Nanobody swaps against a DUF4180 domain-containing protein

The target was a DUF4180 domain-containing protein from Chloroflexota.

Target sequence: MNYTLISTGNRSFLACSPDGPDSRVQSERDALDLVAACGENGTENLLLPAGCLNEDFFRLSTGLAGAILLKFSNYHIRCALVLSSEQAHRGRFAELVLEANRRNRELHFFTRSAEAERWLIDEGG

Starting nanobody sequence: EVQLVESGGGVVQPGGSLRLSCAASGFTETVLGPYWYRQAAGIERELIASIVFFFFFEYVDSVKGRFTISRDNSENTMYLQMNSLRAEDTGLYYCAADQFEGGDDPEEYWGQGTLVTVSS

In silico complex, binder last:
Amino acid sequence: MNYTLISTGNRSFLACSPDGPDSRVQSERDALDLVAACGENGTENLLLPAGCLNEDFFRLSTGLAGAILLKFSNYHIRCALVLSSEQAHRGRFAELVLEANRRNRELHFFTRSAEAERWLIDEGG
Amino acid sequence: EVQLVESGGGVVQPGGSLRLSCAASGFTETVLGPYWYRQAAGIERELIASIVFFFFFEYVDSVKGRFTISRDNSENTMYLQMNSLRAEDTGLYYCAADQFEGGDDPEEYWGQGTLVTVSS
Repeated sequence: MNYTLISTGNRSFLACSPDGPDSRVQSERDALDLVAACGENGTENLLLPAGCLNEDFFRLSTGLAGAILLKFSNYHIRCALVLSSEQAHRGRFAELVLEANRRNRELHFFTRSAEAERWLIDEGG
Repeated sequence: EVQLVESGGGVVQPGGSLRLSCAASGFTETVLGPYWYRQAAGIERELIASIVFFFFFEYVDSVKGRFTISRDNSENTMYLQMNSLRAEDTGLYYCAADQFEGGDDPEEYWGQGTLVTVSS
């Protein structure tokens, strides 16, 4: 997995990009590694495209989404996930997407990268 | 066979504590929940604490700061820790959970309930 620190004014976020299937986030340990990468780069803001996530993330019954997102929440990572339209409307996962976006706290789902980036650099208030 | 079994209810004085357990068995995949409900005599069942989608923790105002919901996936057990109990907490406590069955259509499961009585 590749990541780049993007800074605008006094806001910044860590942008992730896929580096092959073996570099996808697929465990709590991988989530903690991203938390550490955010800290090393002086940011709490994370841009996470769906291509950086193991496919099991999108099946709620596996428990993977909960395991990863709870780690981000526990370490106060502000996470924008960028999904395809199909992923955003997939079964019970669509219910998670709607609930997260309704709450609009430290987690928000998008289907366009530009909206996700704007959300991350917004002051949250 | 899929089952949820509550335990830990009993009689306790005001200000006391109880820990309710909800043991899950027969589940083949990770369940969603728990959803803890309380039913006082003559009143409809009330959702009082829940974990929604594994990490959204919710409590009704009457139990915030006193009750703590949790789960232990390694033992397939879910919990409700109840501290600073009051007479109005008396009731039958139910654990509920969801499981996906053959796809994304969830099926909701309920325990039998465990009685909590708070009296001096």

All structures and effects on binding came from a prediction model's assessment of the interface, and none was measured.

Round 1 made the swap F100M in the binder's CDR3, which was predicted to destabilize the complex. The F100 ring had rested against target L60, S61 and R92. The methionine variant could not be placed reliably on the target, so there were no new contacts to explain the loss. The starting design remained the baseline, the best design so far.

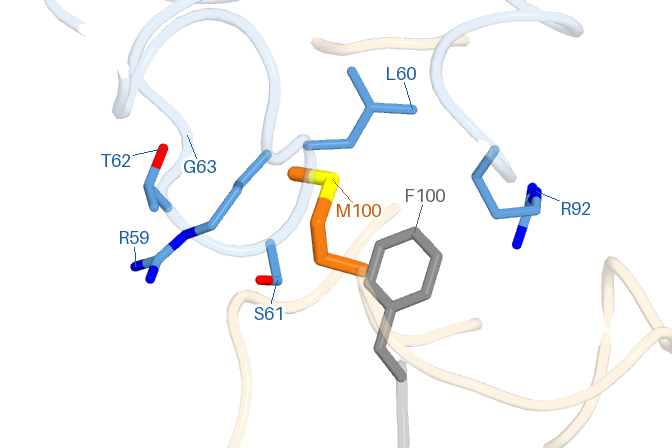
F100M laid onto the earlier pose near target L60, S61 and R92, with the old side chain gray, the new one orange and target residues blue. These views use one predicted model apiece and draw its polar contacts as dashes; only those that persist from model to model count as bonds in the text.

Round 2 tried F55I in CDR2, which was predicted to bind better and became the baseline. Phenylalanine had reached target L69, L70, L96 and L107, whereas isoleucine met only L69 and L70. Binder E58 also stopped packing against target R103, and binder F100 against target R92. A compact branched side chain may have suited this leucine patch, although the lost contacts alone did not explain a gain.

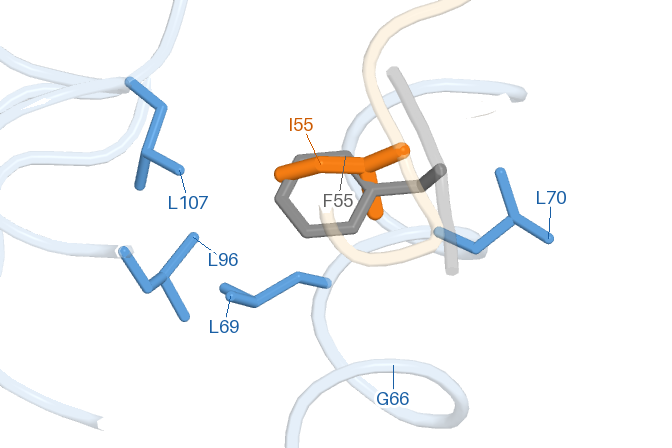
F55I among target G66, L69, L70, L96 and L107.

In round 3, the CDR3 swap Q99D was predicted to be advantageous and was carried forward. Both glutamine and aspartate only grazed target R92, but neighboring binder F100 regained its contact with that arginine. The benefit may have been indirect, through the shape of the loop or the added negative charge near a positive side chain.

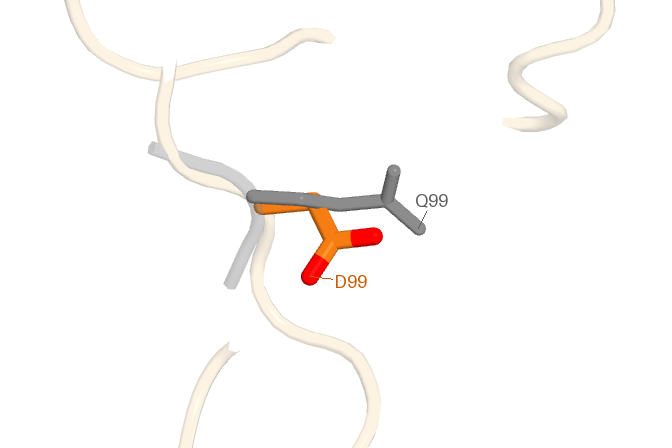
Q99D in the binder, with no target residue close enough to draw.

Round 4 repeated F100M on the updated baseline, where it was predicted to be tolerated, with no clear change. Methionine kept the ring's contacts with target L60 and S61 but lost R92. The swap was not adopted, and the contrast with round 1 suggested that its effect depended on the rest of the binder.

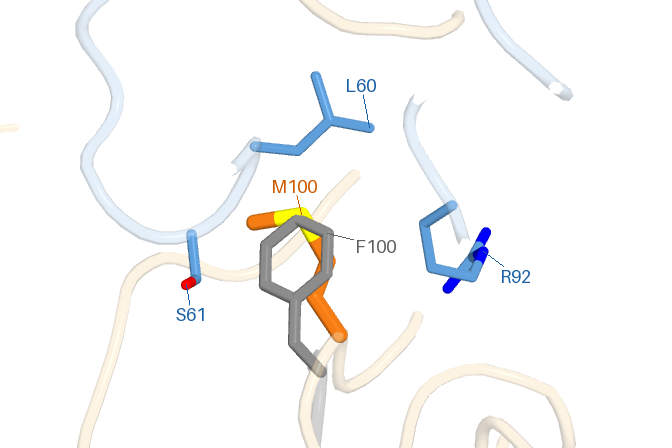
F100M beside target L60, S61 and R92.

Round 5 introduced V31T in CDR1, which was predicted to be severely damaging and was dropped. V31 had made no consistent contact with the target, and the variant had no dependable docked position, so contacts offered no explanation. Threonine resembles valine in shape but is polar, and it may have disturbed packing that supported the loop.

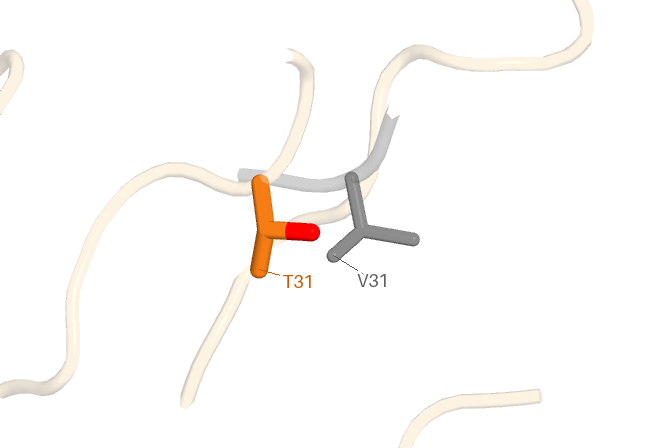
V31T in the binder, with no target residue within drawing range.

Round 6 placed G103Y in CDR3 and was predicted to leave binding about the same. Glycine had no lasting target contact, and tyrosine merely brushed target R92. There appeared to be room for a ring but little for it to grip, and the baseline kept glycine.

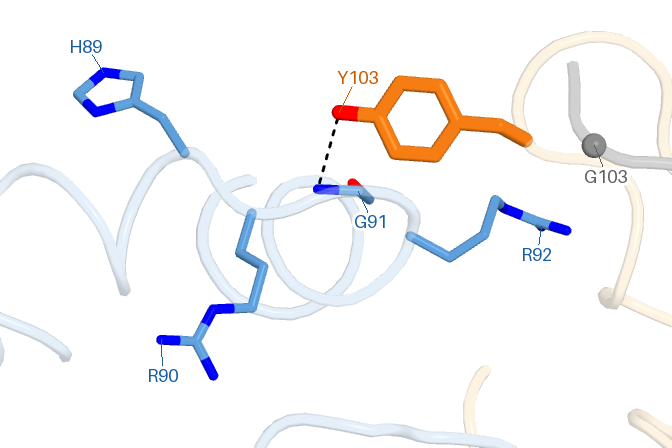
G103Y near target H89, R90, G91 and R92.

Round 7 combined F54I+F100A, in CDR2 and CDR3, and was predicted to bind worse. Binder position 54 kept target G66 but exchanged L60 for A65, while alanine at 100 kept target L60 and S61 and lost R92. New hydrogen bonds from binder T30 and E101 to target S61 apparently did not make up for removing two rings. Neither swap could be blamed separately, and neither was kept.

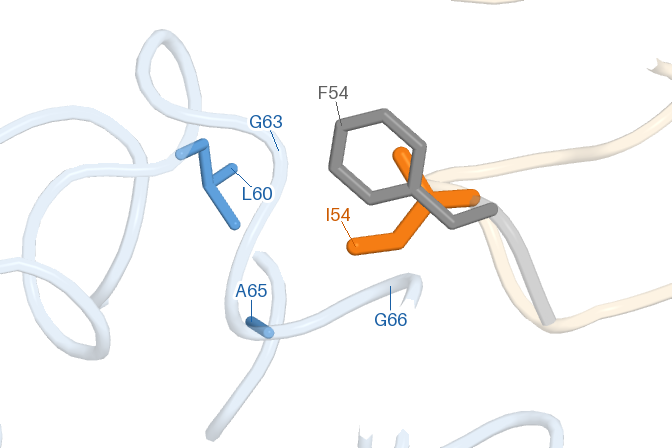
F54I beside target L60, G63, A65 and G66.

Round 8 paired E58D+F100V, also in CDR2 and CDR3, which was predicted to stabilize the complex and became the baseline. Binder E58 had formed a salt bridge with target R103 while lying close to the negatively charged target E99. The shorter aspartate kept the bridge without that close approach, plausibly easing repulsion. Valine retained target L60 and S61 but not R92. Binder V52 and F53 gained contact with target E99, and binder F56 lost target L96. The gain could be credited only to the pair.

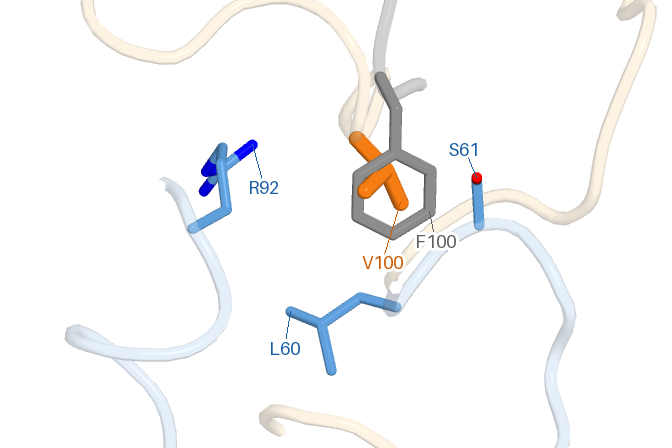
F100V next to target L60, S61 and R92.

In round 9, D58S in CDR2 was predicted to destabilize the complex greatly. Serine lost the salt bridge to target R103 and found no stable partner in its place. Binder V52 also left target E99, while binder F56 regained target L96. This single swap pointed to the value of a negative charge facing the arginine, and D58 stayed.

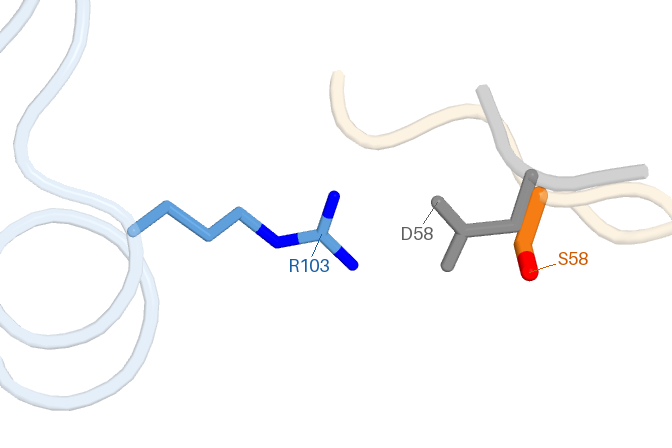
D58S opposite target R103.

Round 10 changed CDR1 with E29S+T30Y, a pair that was predicted to be advantageous and was carried forward. Serine still lay against target S61, but gave up the glutamate's hydrogen bond to it and its salt bridge to target R59. Tyrosine preserved the backbone hydrogen bond and packing that threonine had made with target S61, and also reached target G63. Glycine leaves the backbone exposed, so a flat ring may have fitted well there, though the two swaps were not tested apart.

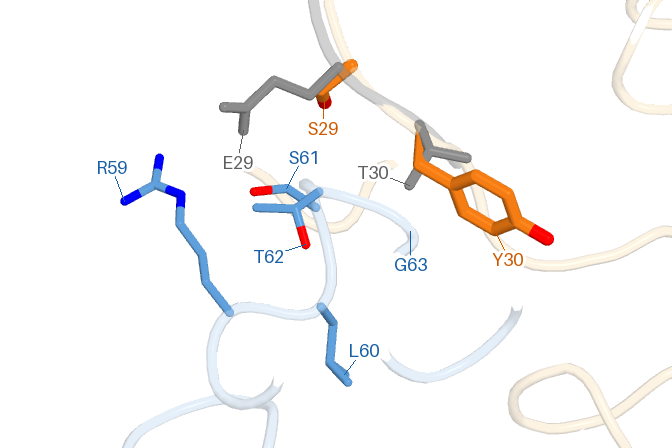
E29S+T30Y along the target stretch from R59 to G63.

Round 11 tested I55M+D99E, in CDR2 and CDR3, which was predicted to bind worse and was set aside. Methionine kept target L69 and L70 and extended to L107. The new glutamate just skimmed target R92, where aspartate had by then no consistent contact, and binder Y30 lost its backbone hydrogen bond to target S61. That loss may have mattered, but either swap could have caused it. As in round 2, a longer reach from position 55 did not go with a better prediction.

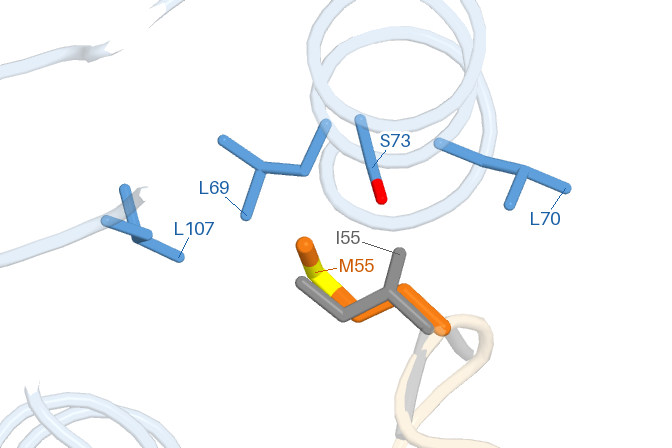
I55M among target L69, L70, S73 and L107.

Round 12 made the CDR3 swap V100M, which was predicted to be severely damaging. In this baseline valine touched target R92 as well as L60 and S61. Methionine held only the latter two, and the salt bridge from binder D98 to target R92 disappeared. Losing R92 packing alone had been harmless in round 4, so the broken bridge may have been the greater cost. Valine was retained.

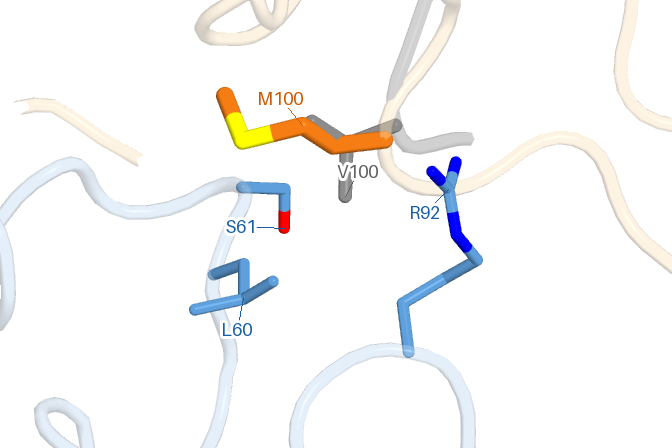
V100M beside target L60, S61 and R92.

In round 13, F57I in CDR2 was predicted to be tolerated, without a clear gain or loss. Neither side chain engaged the target consistently, although binder neighbors F56 and D58 both did. The ring seemed dispensable for the modelled interface, but the baseline was left unchanged.

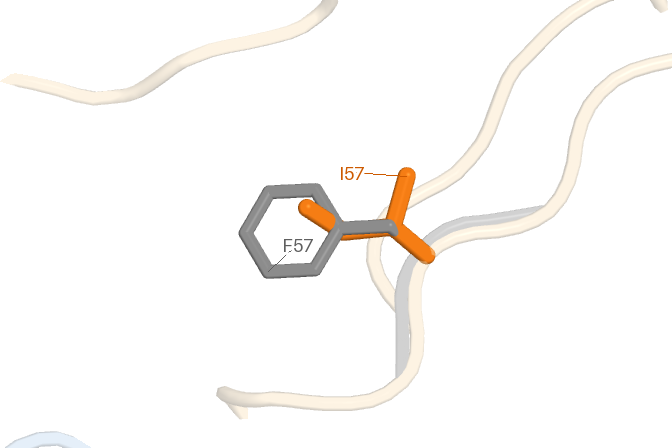
F57I in the binder, with no target residue near enough to show.

Round 14 applied F53L+D58A in CDR2, which was predicted to destabilize the complex strongly and was discarded. Binder F53 had spanned target L60, E95, L96 and E99, and binder D58 had paired with target R103. The variant gave no trustworthy binding arrangement to inspect. Given round 9, removing the charge might have been enough, so the effect of leucine at 53 remained unknown.

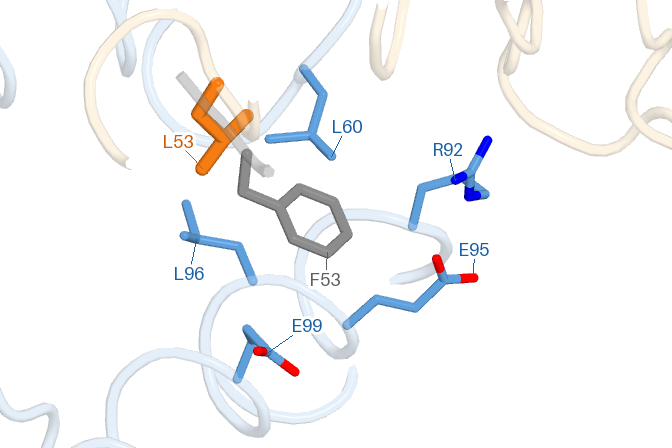
F53L laid onto the earlier pose among target L60, R92, E95, L96 and E99.

Round 15 brought Y30N+L32D into CDR1 and was predicted to bind far worse. Asparagine only grazed target S61, T62 and G63, without the tyrosine's packing or backbone hydrogen bond. Binder L32 had lightly touched target R92, and aspartate formed no salt bridge in its place. Binder V52 lost target E99, while binder F56 gained target L96. Replacing two bulky residues with small polar ones may have unsettled the loop, and both swaps were dropped.

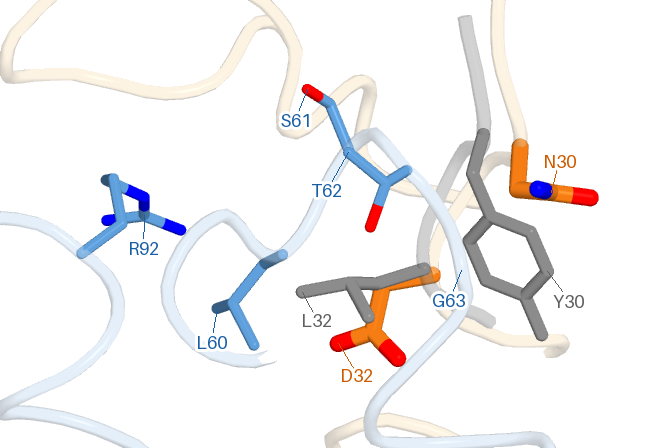
Y30N+L32D near target L60, S61, T62, G63 and R92.

In round 16, D58G in CDR2 was predicted to be highly damaging and was not kept. Glycine removed the carboxylate that had paired with target R103, and the variant could not be docked with any certainty. Extra backbone flexibility may have contributed, but loss of the charge was the feature shared with the serine and alanine variants.

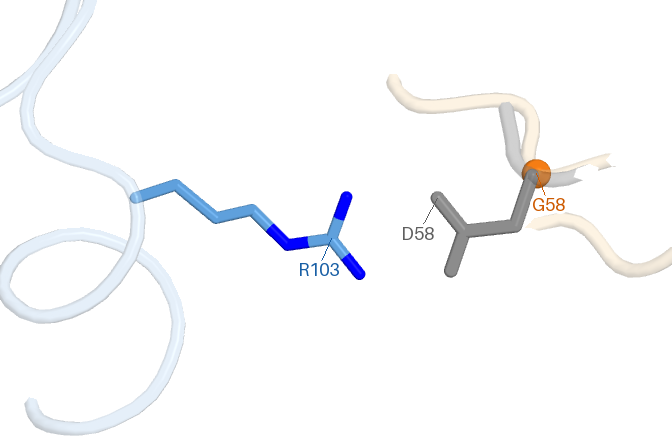
D58G laid onto the earlier pose beside target R103.

Round 17 joined F54A+V100Y, in CDR2 and CDR3, and was predicted to bind much worse. Binder F54 had covered target L60, A65 and G66, whereas alanine scarcely reached G66 and L70. Tyrosine at 100 kept target R92 but lost L60 and S61. The binder's D98 salt bridge also went, as did packing by its V52 and E101. Too little bulk at one site and a poorly fitting ring at the other may both have contributed, and the baseline stood.

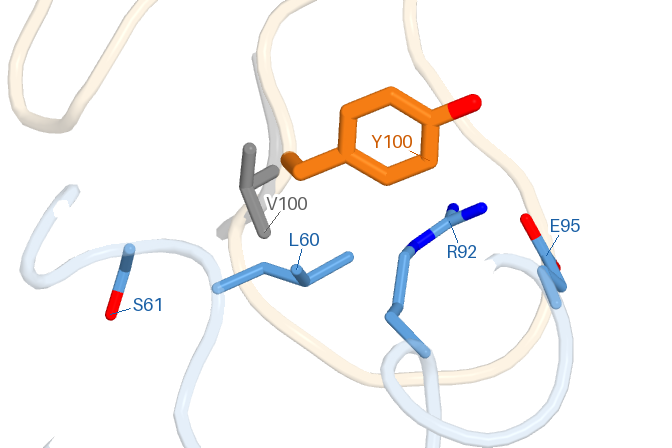
V100Y next to target L60, S61, R92 and E95.

Round 18 tried S29G+Y30F in CDR1, which was predicted to destabilize the complex and was not adopted. Glycine kept only a faint version of serine's contact with target S61. Phenylalanine lay against target T62 and G63, losing the tyrosine's packing and backbone hydrogen bond with S61. A new hydrogen bond from the binder V100 backbone to target R92 apparently did not compensate. The lost bond had not involved the tyrosine hydroxyl, so a shift of the loop, caused by either swap, seemed likely.

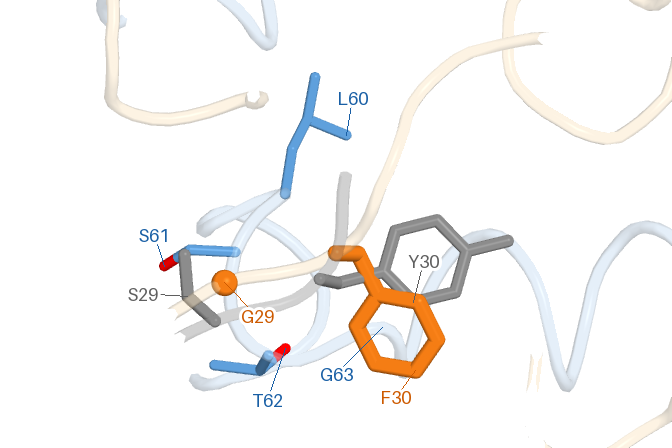
S29G+Y30F along target L60, S61, T62 and G63.

The best design overall was the baseline set in round 10, carrying E29S+T30Y+F55I+E58D+Q99D+F100V. It was predicted to bind far better than the starting nanobody, and its interface was modelled with confidence.

Final nanobody sequence: EVQLVESGGGVVQPGGSLRLSCAASGFTSYVLGPYWYRQAAGIERELIASIVFFIFFDYVDSVKGRFTISRDNSENTMYLQMNSLRAEDTGLYYCAADDVEGGDDPEEYWGQGTLVTVSS

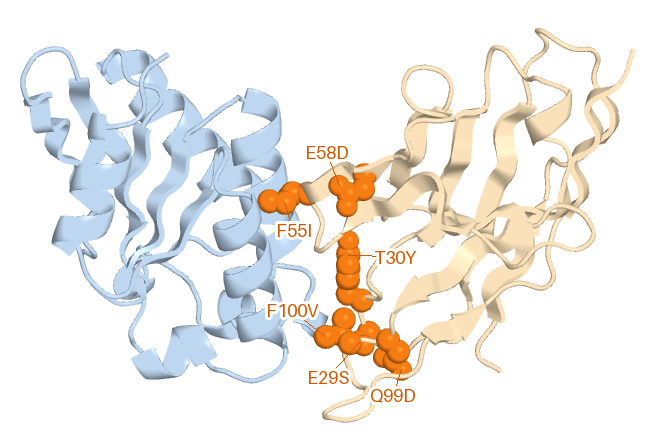
The whole final complex, with the target pale blue, the binder pale orange and side chains that differ from the start as orange spheres.

Against this target, the predictions favored a largely hydrophobic CDR2 lying across the helices. Binder F53 covered target L60, E95, L96 and E99, with binder V52 also meeting E99. Binder F54 sat on target L60, A65 and G66, and binder F56 on target E99, A100 and R103, although none of these rings was swapped alone. At binder position 55, isoleucine was preferred to phenylalanine against target L69 and L70. The clearest preference was for an acid at binder position 58 facing target R103, with aspartate avoiding a close approach to target E99.

Along the target loop from R59 to G63, the predictions favored binder S29 together with Y30, whose backbone bonded to target S61. In CDR3 they favored aspartate at 99 and a compact valine at 100, flanked by salt bridges from binder D98 to target R92 and from binder E101 to target R59. They disfavored neutral residues at binder position 58, threonine at 31 and methionine in place of V100, as well as the paired swaps that shrank F53, F54 or Y30. Extra contacts alone were a poor guide, and the swaps at binder positions 57 and 103, which hardly met the target, brought no predicted benefit.